Shaping a minibinder against a YhgA-like domain

The target is a putative transposase from Spirosoma, a YhgA-like domain-containing protein, and the sequence here may be just one domain of it.

Target sequence: MKARHSKQSSQYDKILKENLEATIPGLIEKILGIHPILSEELPDDLQHTKERKPDALKRITDQSGQTFVLHLEFQLANDPKMVHRMHNYCAMLLELYEIPIRQYVFYLGPTASKMETSLNVGDLYFRYTLISFQDLDYQLFLTSNTPEEILLTVLANFKPQESPMVLNQVLRQMDETARGPLVFQKYIAQLRVLVQLRNFQPLLEAAMDNLAKYVNEQNDPFYVKGRNLGFLQGAEEGETRAQLQLVKNLLTETDFSDEKIAHLAGVSLDVVQAIRLK

The starting binder has 72 residues: MSSPSEELRRLFRILEASVLSFSAEELEVIEEGLREVLSQGSLDAFDAFLDRRSGAYPSSYRDLFRAVRAAR

The predicted pose of the binder on its target:
């Protein structure tokens, strides 16, 4: 049995929270069906409670002119106290802002959530809306132009038999939308962590192998490496390619020793000897 | 020995290994600055790049870049 440690659990939470600002607009529009004309961040440091800070707290005015507080939470696991947390926040937000409060929990677990979504106690009736990512069409995320949304694809709904194809598509879409090689590498690192929530690690590695083959067959063989390894290595590899071609020419066209060829081409003796054996 | 291109390659490898520690916006600025360095053949081009973009990219990005350099 592989034990999970607190460092890895913290990585999931850190990735999700870091990407919230970029993903929330799409979730609001595409999943919640809310079309803001004004959206304002609200202070999430609510001094009245010992609860964790809200994942997102906004004042929204929608297309119909309605203004309300939007409160979003992301949950990786079932929390039996979630309905009480949401109720406590609702009470505080109503007192503070005196406008309607709309509350949603996005559940990221691989199965149906077991969290209660309502309280019915005496005259009190309270509810919030729970949305399970595994019930959402993966195409809602995969077709985004936002790499952070594309990452969420692996948590969405697709048939198990489609998993290799979906992961290949995620990588291709991320390659097309990331704004540079370091940014792309960041999203790949995040994806390696997130796929663990669904045990897709082997599928991701296979998809990485396919991406490397696709780039080599379609484009310059150094394109992905240049974007991922940096500008200087790409330029150095271009120079090295010219040196290797000179080695090949000297091996074919002369009877020079390997040592002399290495000297003339400006490469190590090992490089000449490796090329000769091919 | 640290030639300018070898120092840039080392910096890129450090950044690549640390990508989770930077925001996407920070990495975009760093990548833009690295392109300026490559274009001009000088590491000082990164500071000049940040000076030109000071309104959107405060001195903290210069400090970040220098901290990555100083890690070696």
């Amino acid at each position: 049995m592989k034990a999970r440690h607190s460092k890895q659990s913290s990585q999931y939470d850190k990735i999700l929270k870091e990407n919230l600002e970029a993903t929330i607009p799409g979730l609001i529009e595409k999943i919640l069906g809310i079309h803001p004309i004004l959206s304002e961040e609200l202070p999430d440091d609510l001094q009245h409670t010992k609860e964790r800070k809200p994942d997102a707290l906004k004042r929204i005015t929608d297309q119909s002119g309605q203004t309300f507080v939007l409160h979003l939470e992301f949950q990786l696991a079932n929390d039996p106290k979630m309905v009480h947390r949401m109720h406590n926040y609702c009470a505080m937000l109503l007192e503070l802002y005196e406008i309607p409060i709309r509350q949603y929990v996005f559940y990221l677990g691989p199965t149906a959530s077991k969290m209660e979504t309502s309280l019915n106690v005496g005259d009190l009736y309270f509810r919030y809306t729970l949305i399970s990512f595994q019930d959402l069409d993966y195409q809602l995320f995969l077709t985004s132009n936002t790499p952070e949304e594309i990452l969420l694809t692996v948590l969405a709904n697709f048939k198990p038999q489609e998993s290799p194809m979906v992961l290949n598509q995620v990588l291709r879409q991320m390659d097309e939308t990331a704004r540079g090689p370091l940014v792309f590498q960041k999203y790949i690192a995040q994806l390696r962590v997130l796929v663990q929530l669904r045990n897709f690690q082997p599928l991701l590695e296979a998809a990485m192998d396919n991406l490397a083959k696709y780039v080599n067959e379609q484009n310059d063989p150094f394109y992905v490496k240049g974007r991922n390894l940096g500008f200087l290595q790409g330029a150095e590899e271009g120079e090295t390619r010219a040196q290797l071609q000179l080695v090949k020419n000297l091996l074919t066209e002369t009877d020079f020793s390997d040592e002399k060829i290495a000297h003339l081409a400006g490469v190590s003796l090992d490089v000449v000897q490796a090329i000769r054996l091919k | 020995m640290s030639s300018p291109s070898e120092e840039l390659r080392r910096l890129f490898r450090i950044l690549e290994a640390s990508v989770l520690s930077f925001s996407a916006e920070e990495l975009e600025v760093i990548e833009e600055g690295l392109r300026e360095v490559l274009s001009q053949g000088s590491l000082d081009a990164f500071d000049a790049f940040l000076d030109r973009r000071s309104g959107a990219y405060p001195s903290s990005y210069r400090d970040l870049f220098r901290a990555v350099r100083a890690a070696r």

The site centres on a target loop, Arg179 and Gly180, and the helix that follows it from Pro181 to Gln190. The binder meets it with its first two helices and the loop between them. Every structure and outcome below is a prediction, with no measured affinity behind it. Each mutant is made from, and compared with, the best design so far, called the working design.

1. Do F12L, V19L and L34S make a better binder, a worse one or an equivalent? The binder's Phe12 rests on the target's Pro181, Leu182 and Leu229, Val19 lies against Gln185 and Lys186, and Leu34 has no steady contact. The prediction is an equivalent, so the starting design stays. In a shifted pose, Leu12 touches the target's Leu182 and Phe222, and Ser34 also reaches Phe222. Leu19 keeps valine's contacts, including a backbone hydrogen bond to Lys186, which suggests room for a slightly longer side chain.

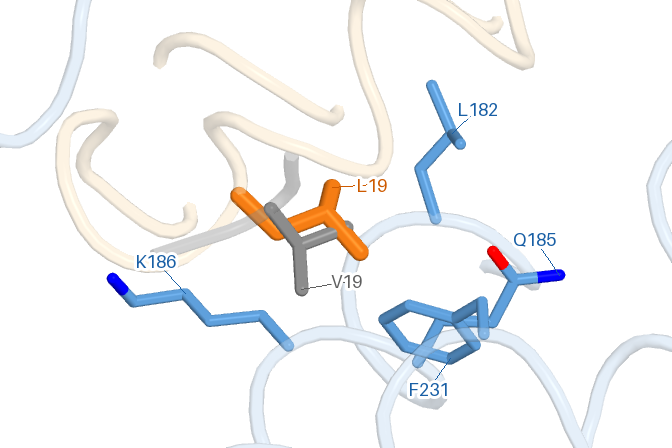
V19L near the target's Leu182, Gln185 and Lys186, with the old side chain gray, the new one orange and target residues blue. Only one of the repeated predictions is pictured each time, with dashes for its possible hydrogen bonds; the discussion ignores those that don't recur across predictions.

2. Do E28L and E31L tend to improve binding or spoil it? The binder's Glu28 lies against the target's Arg179, while Glu31 sits on Gly180, Pro181 and Leu182 and hydrogen-bonds to the backbone of Leu182 and Val183. They spoil predicted binding badly, and no reliable pose emerges. The first turn of a helix exposes backbone NH groups that a carboxylate can cap and leucine cannot. Losing that cap is a likely cause, though Glu28 goes too.

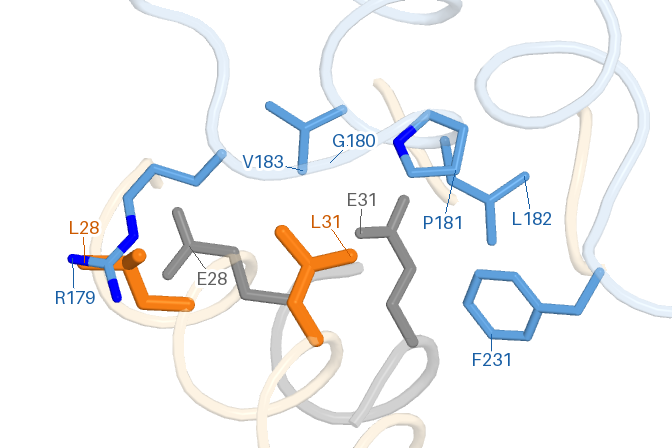
E28L and E31L overlaid on the earlier pose, beside target residues Arg179 to Val183.

3. Would skipping L8N and L20N mean missing a better binder? The binder's Leu8 has no steady target contact, and Leu20 covers the target's Ala189 and Gln190. No, predicted binding declines, and the mutant has no dependable pose. Asparagine is shorter and more polar than leucine, so it probably covers Ala189 poorly, and at position 8 it may unsettle the binder's own helix.

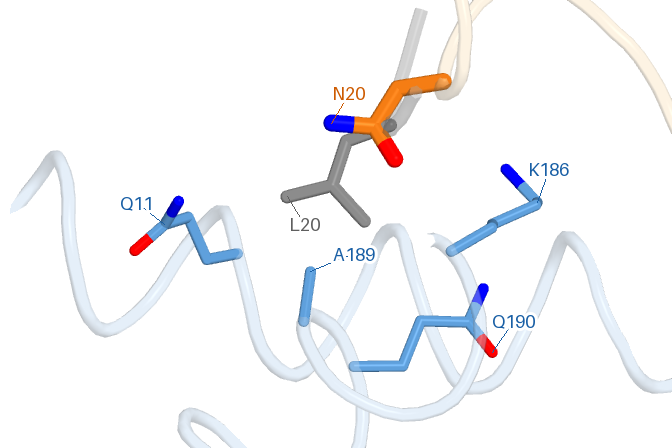
L20N overlaid on the earlier pose, near the target's Lys186, Ala189 and Gln190.

4. Would F12W and E16Q strengthen the binder's grip? Its Phe12 contacts the target's Pro181, Leu182 and Leu229, and its Glu16 contacts Gln185 and Leu229. Yes, predicted binding strengthens, and this becomes the working design. The pose shifts, with Trp12 keeping all of phenylalanine's partners and adding Phe222, while Gln16 only grazes Leu182 and Gln185. The larger ring plausibly covers more of this nonpolar patch, although removing the charge at 16 could also help.

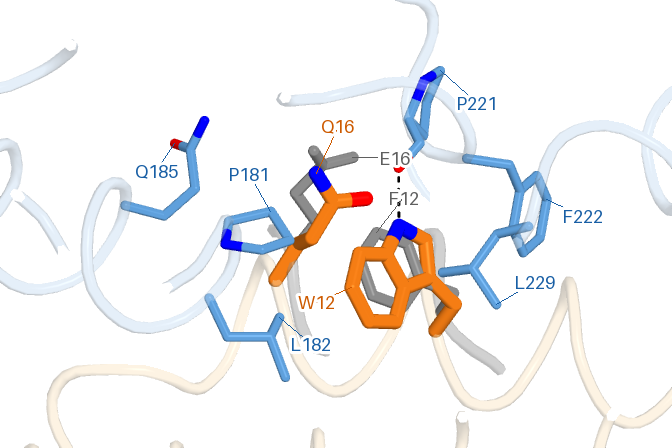
F12W and E16Q among the target's Pro181, Leu182, Gln185, Phe222 and Leu229.

5. How do Q16V, S18N and E31D compare: better, worse or equivalent? The binder's Gln16 brushes the target's Leu182 and Gln185, Ser18 has no steady contact, and Glu31 caps the target helix. The mutant is predicted to bind better, and all three substitutions carry forward. Val16 settles against Gln185, Asn18 remains off the target, and Asp31 keeps the backbone hydrogen bonds. As the pose adjusts, the binder's Trp12 reaches Gln185 and its Ile30 reaches Leu182. A shorter cap may allow a snugger fit, but the credit cannot be divided.

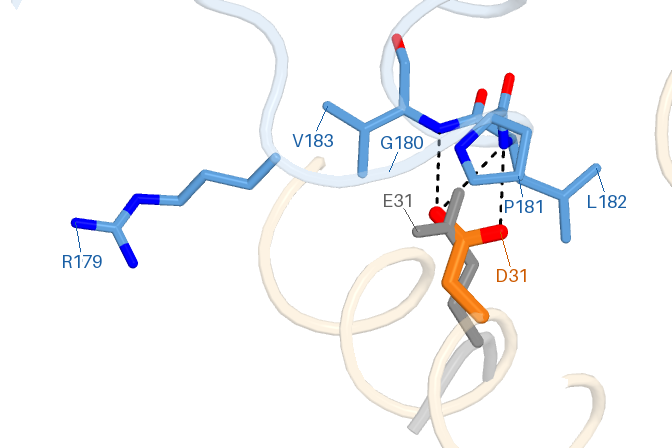
E31D beside the target's Arg179, Gly180, Pro181, Leu182 and Val183.

6. Are L20P, E28M and L38I likely to help binding or hurt it? The binder's Leu20 lies on the target's Ala189 and Gln190, Glu28 meets Arg179 and Val183, and Leu38 has no steady partner. They are predicted to hurt it. Pro20 leaves leucine's patch and only skims Lys186, Met28 keeps its neighbours without the charge, and Ile38 finds Phe222 and Phe231. Proline may both uncover the patch and distort the end of the binder's first helix.

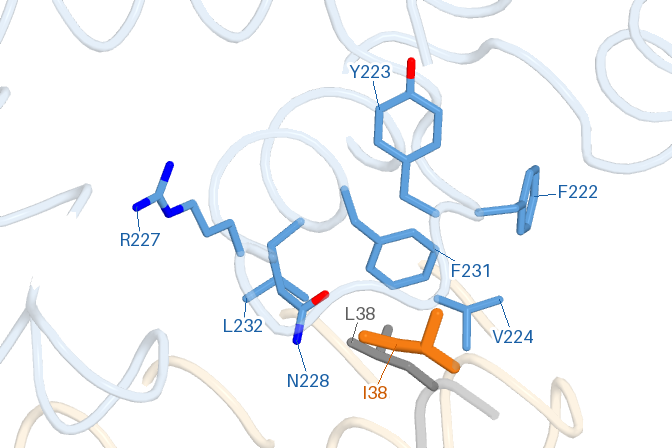
L38I near the target's Phe222, Phe231 and Leu232.

7. If A24L and S59R were left out, would a better binder be lost? The binder's Ala24 lightly touches the target's Val183, Lys186 and Tyr187, and Ser59 has no steady contact. No, predicted binding is about the same, and neither is kept. Arg59 stays off the target. Leu24 presses on Lys186 and Tyr187, but the binder's Leu27 loses Val183 and its Glu28 loses Arg179, so gains and losses may cancel.

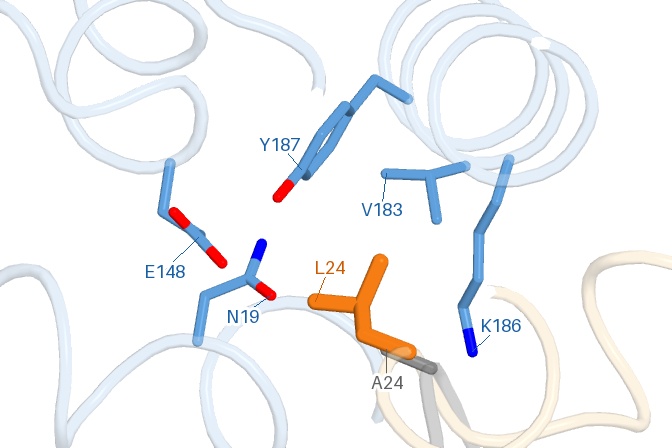
A24L beside the target's Val183, Lys186 and Tyr187.

8. Would L27E, D31N and L38A tighten the hold on the target? The binder's Leu27 nestles against the target's Leu182, Val183 and Lys186, Asp31 caps the helix, and Leu38 has no steady contact. No, the predicted grip weakens sharply, with no trustworthy pose. Glutamate puts a charge against two nonpolar side chains, and asparagine keeps the cap's shape but loses its charge. Either could be costly, and Ala38 may loosen the binder's own packing.

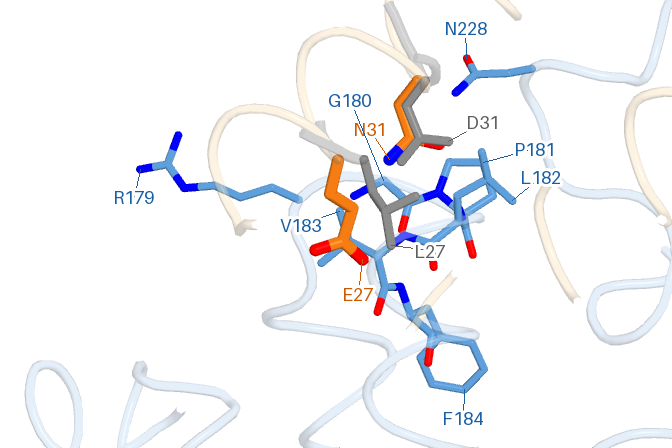
D31N and L27E overlaid on the earlier pose, near target residues Arg179 to Phe184.

9. Is a mutant with S5L, R9W and R35F better, worse or equivalent? The binder's Ser5 has no steady contact, Arg9 grazes the target's Leu232, and Arg35 grazes Arg179. It is predicted to be worse. Trp9 spreads over the target's Leu229, Leu232 and Gln233, while Leu5 and Phe35 find no steady partner. The added contact does not explain the decline; trading polar residues for exposed greasy ones might.

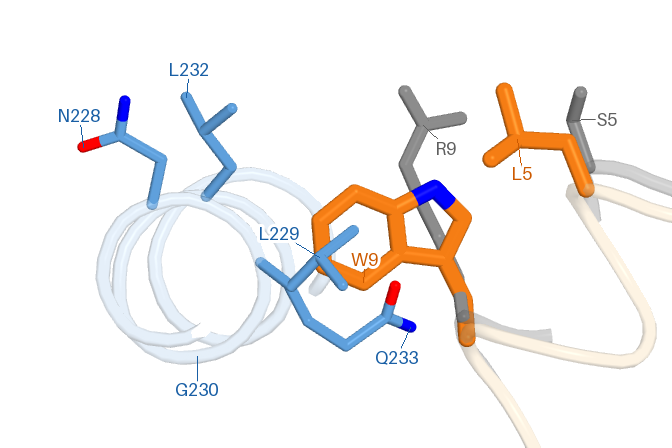
R9W and S5L near the target's Leu229, Leu232 and Gln233.

10. Do P4K and L8T tend to improve binding or spoil it? Neither Pro4 nor Leu8 of the binder touches the target steadily. They tend to spoil it, by prediction. Lys4 makes no steady contact, and Thr8 meets the target's Phe222 in a shifted pose. The contacts offer no clear reason, but both polar replacements of Leu8 come in poorer mutants, so it may support the first helix.

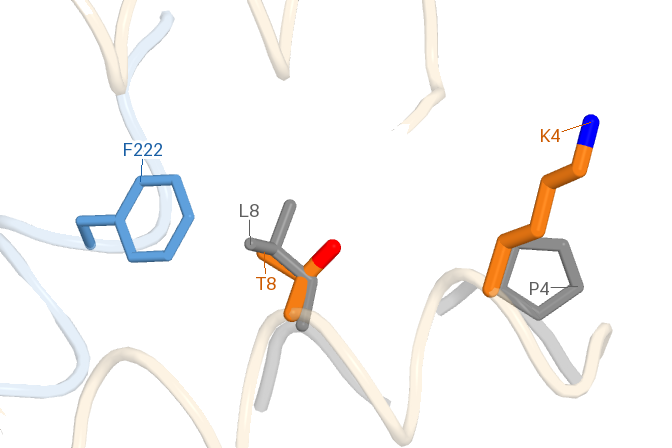
L8T and P4K, with the target's Phe222.

11. Would passing over A24L and S60E cost us a better binder? The binder's Ala24 just reaches the target's Val183, Lys186 and Tyr187, and Ser60 has no steady contact. No, the mutant is expected to bind about the same, and the working design stands. Glu60 makes no steady contact either. Leu24 again gains Lys186 and Tyr187 while the binder's Glu28 loses Arg179, which looks like another even trade.

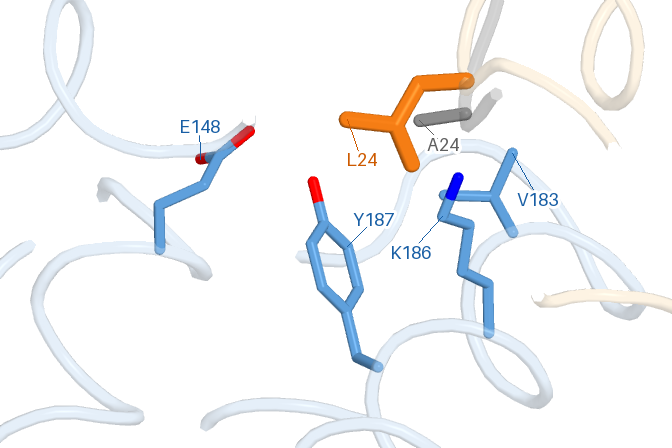
A24L near the target's Glu148, Val183, Lys186 and Tyr187.

12. Would E6Q and F22M strengthen binding? The binder's Glu6 has no steady contact, and Phe22, in the loop, hydrogen-bonds through its backbone to the target's Lys186. No, predicted binding stays roughly where it was, and neither carries forward. Gln6 stays off the target, and the binder's Ile14 picks up the target's Leu246. Met22 keeps the hydrogen bond, presumably because a backbone bond needs no particular side chain.

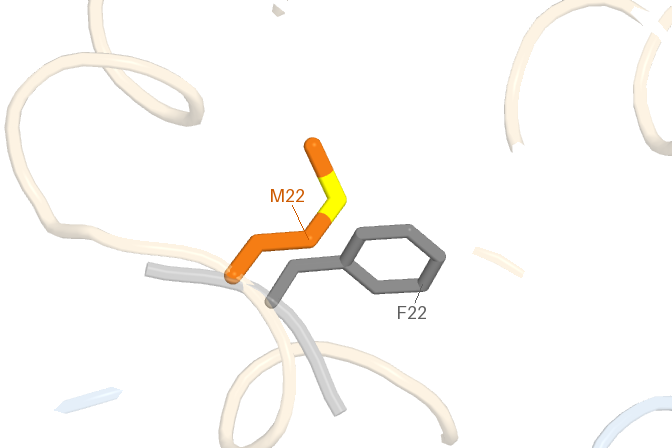
F22M, with no target residue close enough to be drawn.

13. Where do V19Q and D31Y leave the binder: better, worse or equivalent? Its Val19 lies on the target's Gln185 and Lys186, and its Asp31 bonds to the backbone of Leu182 and Val183. Predicted binding is far worse, and no convincing pose is found. Tyrosine is bulky and uncharged, probably a poor cap, and Gln19 may add to the damage. All three mutants lacking an acid at 31 suffer large drops, though each carries other changes.

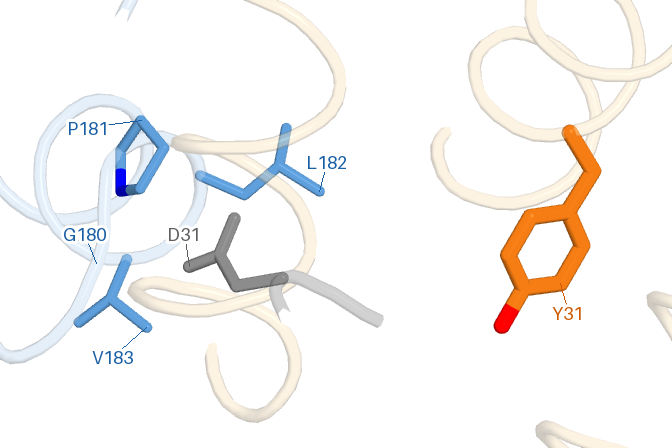
D31Y overlaid on the earlier pose, beside the target's Gly180, Pro181, Leu182 and Val183.

14. Do E6R and A24I help binding or hinder it? The binder's Glu6 has no steady partner, and Ala24 skims the target's Val183, Lys186 and Tyr187. They seem to do neither in the prediction, so the working design is unchanged. Arg6 remains off the target. Ile24 sits against all three of alanine's neighbours, but the binder's Glu28 loses Arg179. As with leucine, bulk here seems to exchange one contact for another.

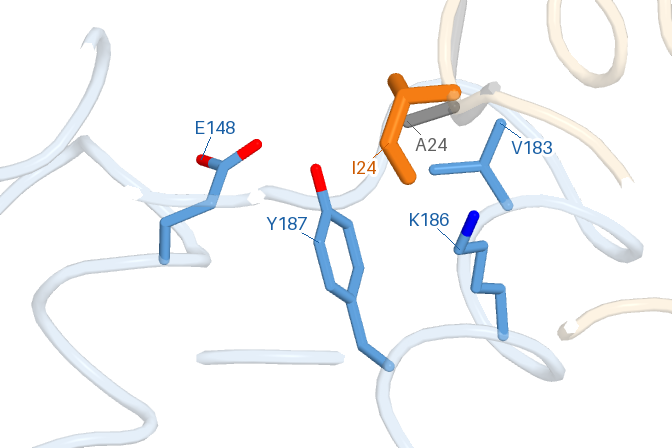
A24I beside the target's Val183, Lys186 and Tyr187.

15. Would dropping S3D, R9L and L20F mean missing a better binder? The binder's Ser3 has no steady contact, Arg9 brushes the target's Leu232, and Leu20 covers Ala189 and Gln190. No, predicted binding falls. Asp3 stays off the target, Leu9 meets its Lys225 and Leu229, and Phe20 keeps leucine's partners and adds Ile15. The contacts alone do not account for this. The ring may fit awkwardly, or the loss of Arg9 may matter, as it could in mutant 9.

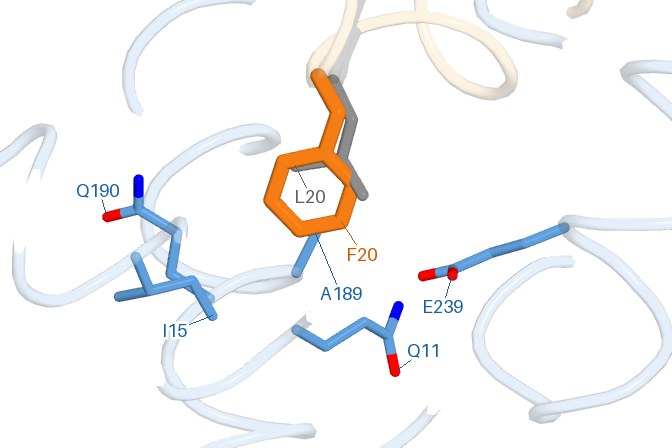
L20F near the target's Ile15, Ala189 and Gln190.

16. Would S39E and Y61V give a firmer grip? Neither Ser39, in the binder's second helix, nor Tyr61, in its fourth, has a steady target contact. Yes, predicted binding strengthens, and this becomes the working design. The pose shifts, but neither new residue touches the target steadily. Direct contacts cannot explain the gain, which may come from how the binder holds its own helices.

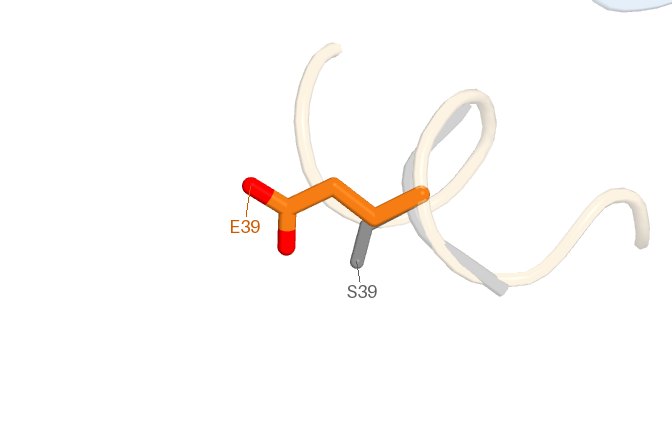
S39E, with no target residue near enough to be drawn.

Mutant 16 is the best design overall, predicted to bind far better than the start and with a confidently modelled interface. Relative to the start, it carries F12W, E16V, S18N, E31D, S39E and Y61V.

Final sequence: MSSPSEELRRLWRILVANVLSFSAEELEVIDEGLREVLEQGSLDAFDAFLDRRSGAYPSSVRDLFRAVRAAR

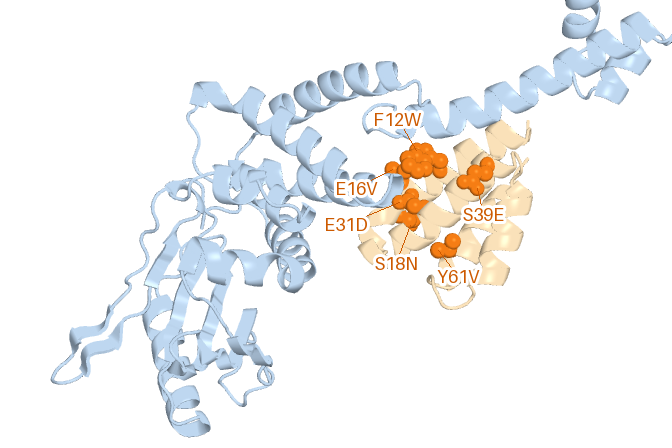
The whole final complex, with the target pale blue, the binder pale orange and side chains that differ from the start as orange spheres.

For this target, the predictions favor an acidic cap surrounded by nonpolar packing. Binder position 31 wants aspartate or glutamate, bonded to the backbone of the target's Leu182 and Val183. The binder's Trp12, Leu15, Leu27, Ile30 and Leu34 gather around the target's Leu182. Val16 and Val19 lie along Gln185, Leu20 covers Ala189, and the backbone at 19 and 22 holds Lys186. At the edges of the final model, the binder's Leu8 meets Leu232, and its Arg9 and Glu28 form salt bridges with Glu236 and Arg179.

The predictions argue against an uncharged residue at binder position 31, a charge at 27, polar residues at 8, and replacing Leu20 or Arg9, with the caveat that each was tested alongside other substitutions. Extra bulk at 24 is tolerated without predicted gain. More contact is not automatically better, and positions outside the interface deserve attention too.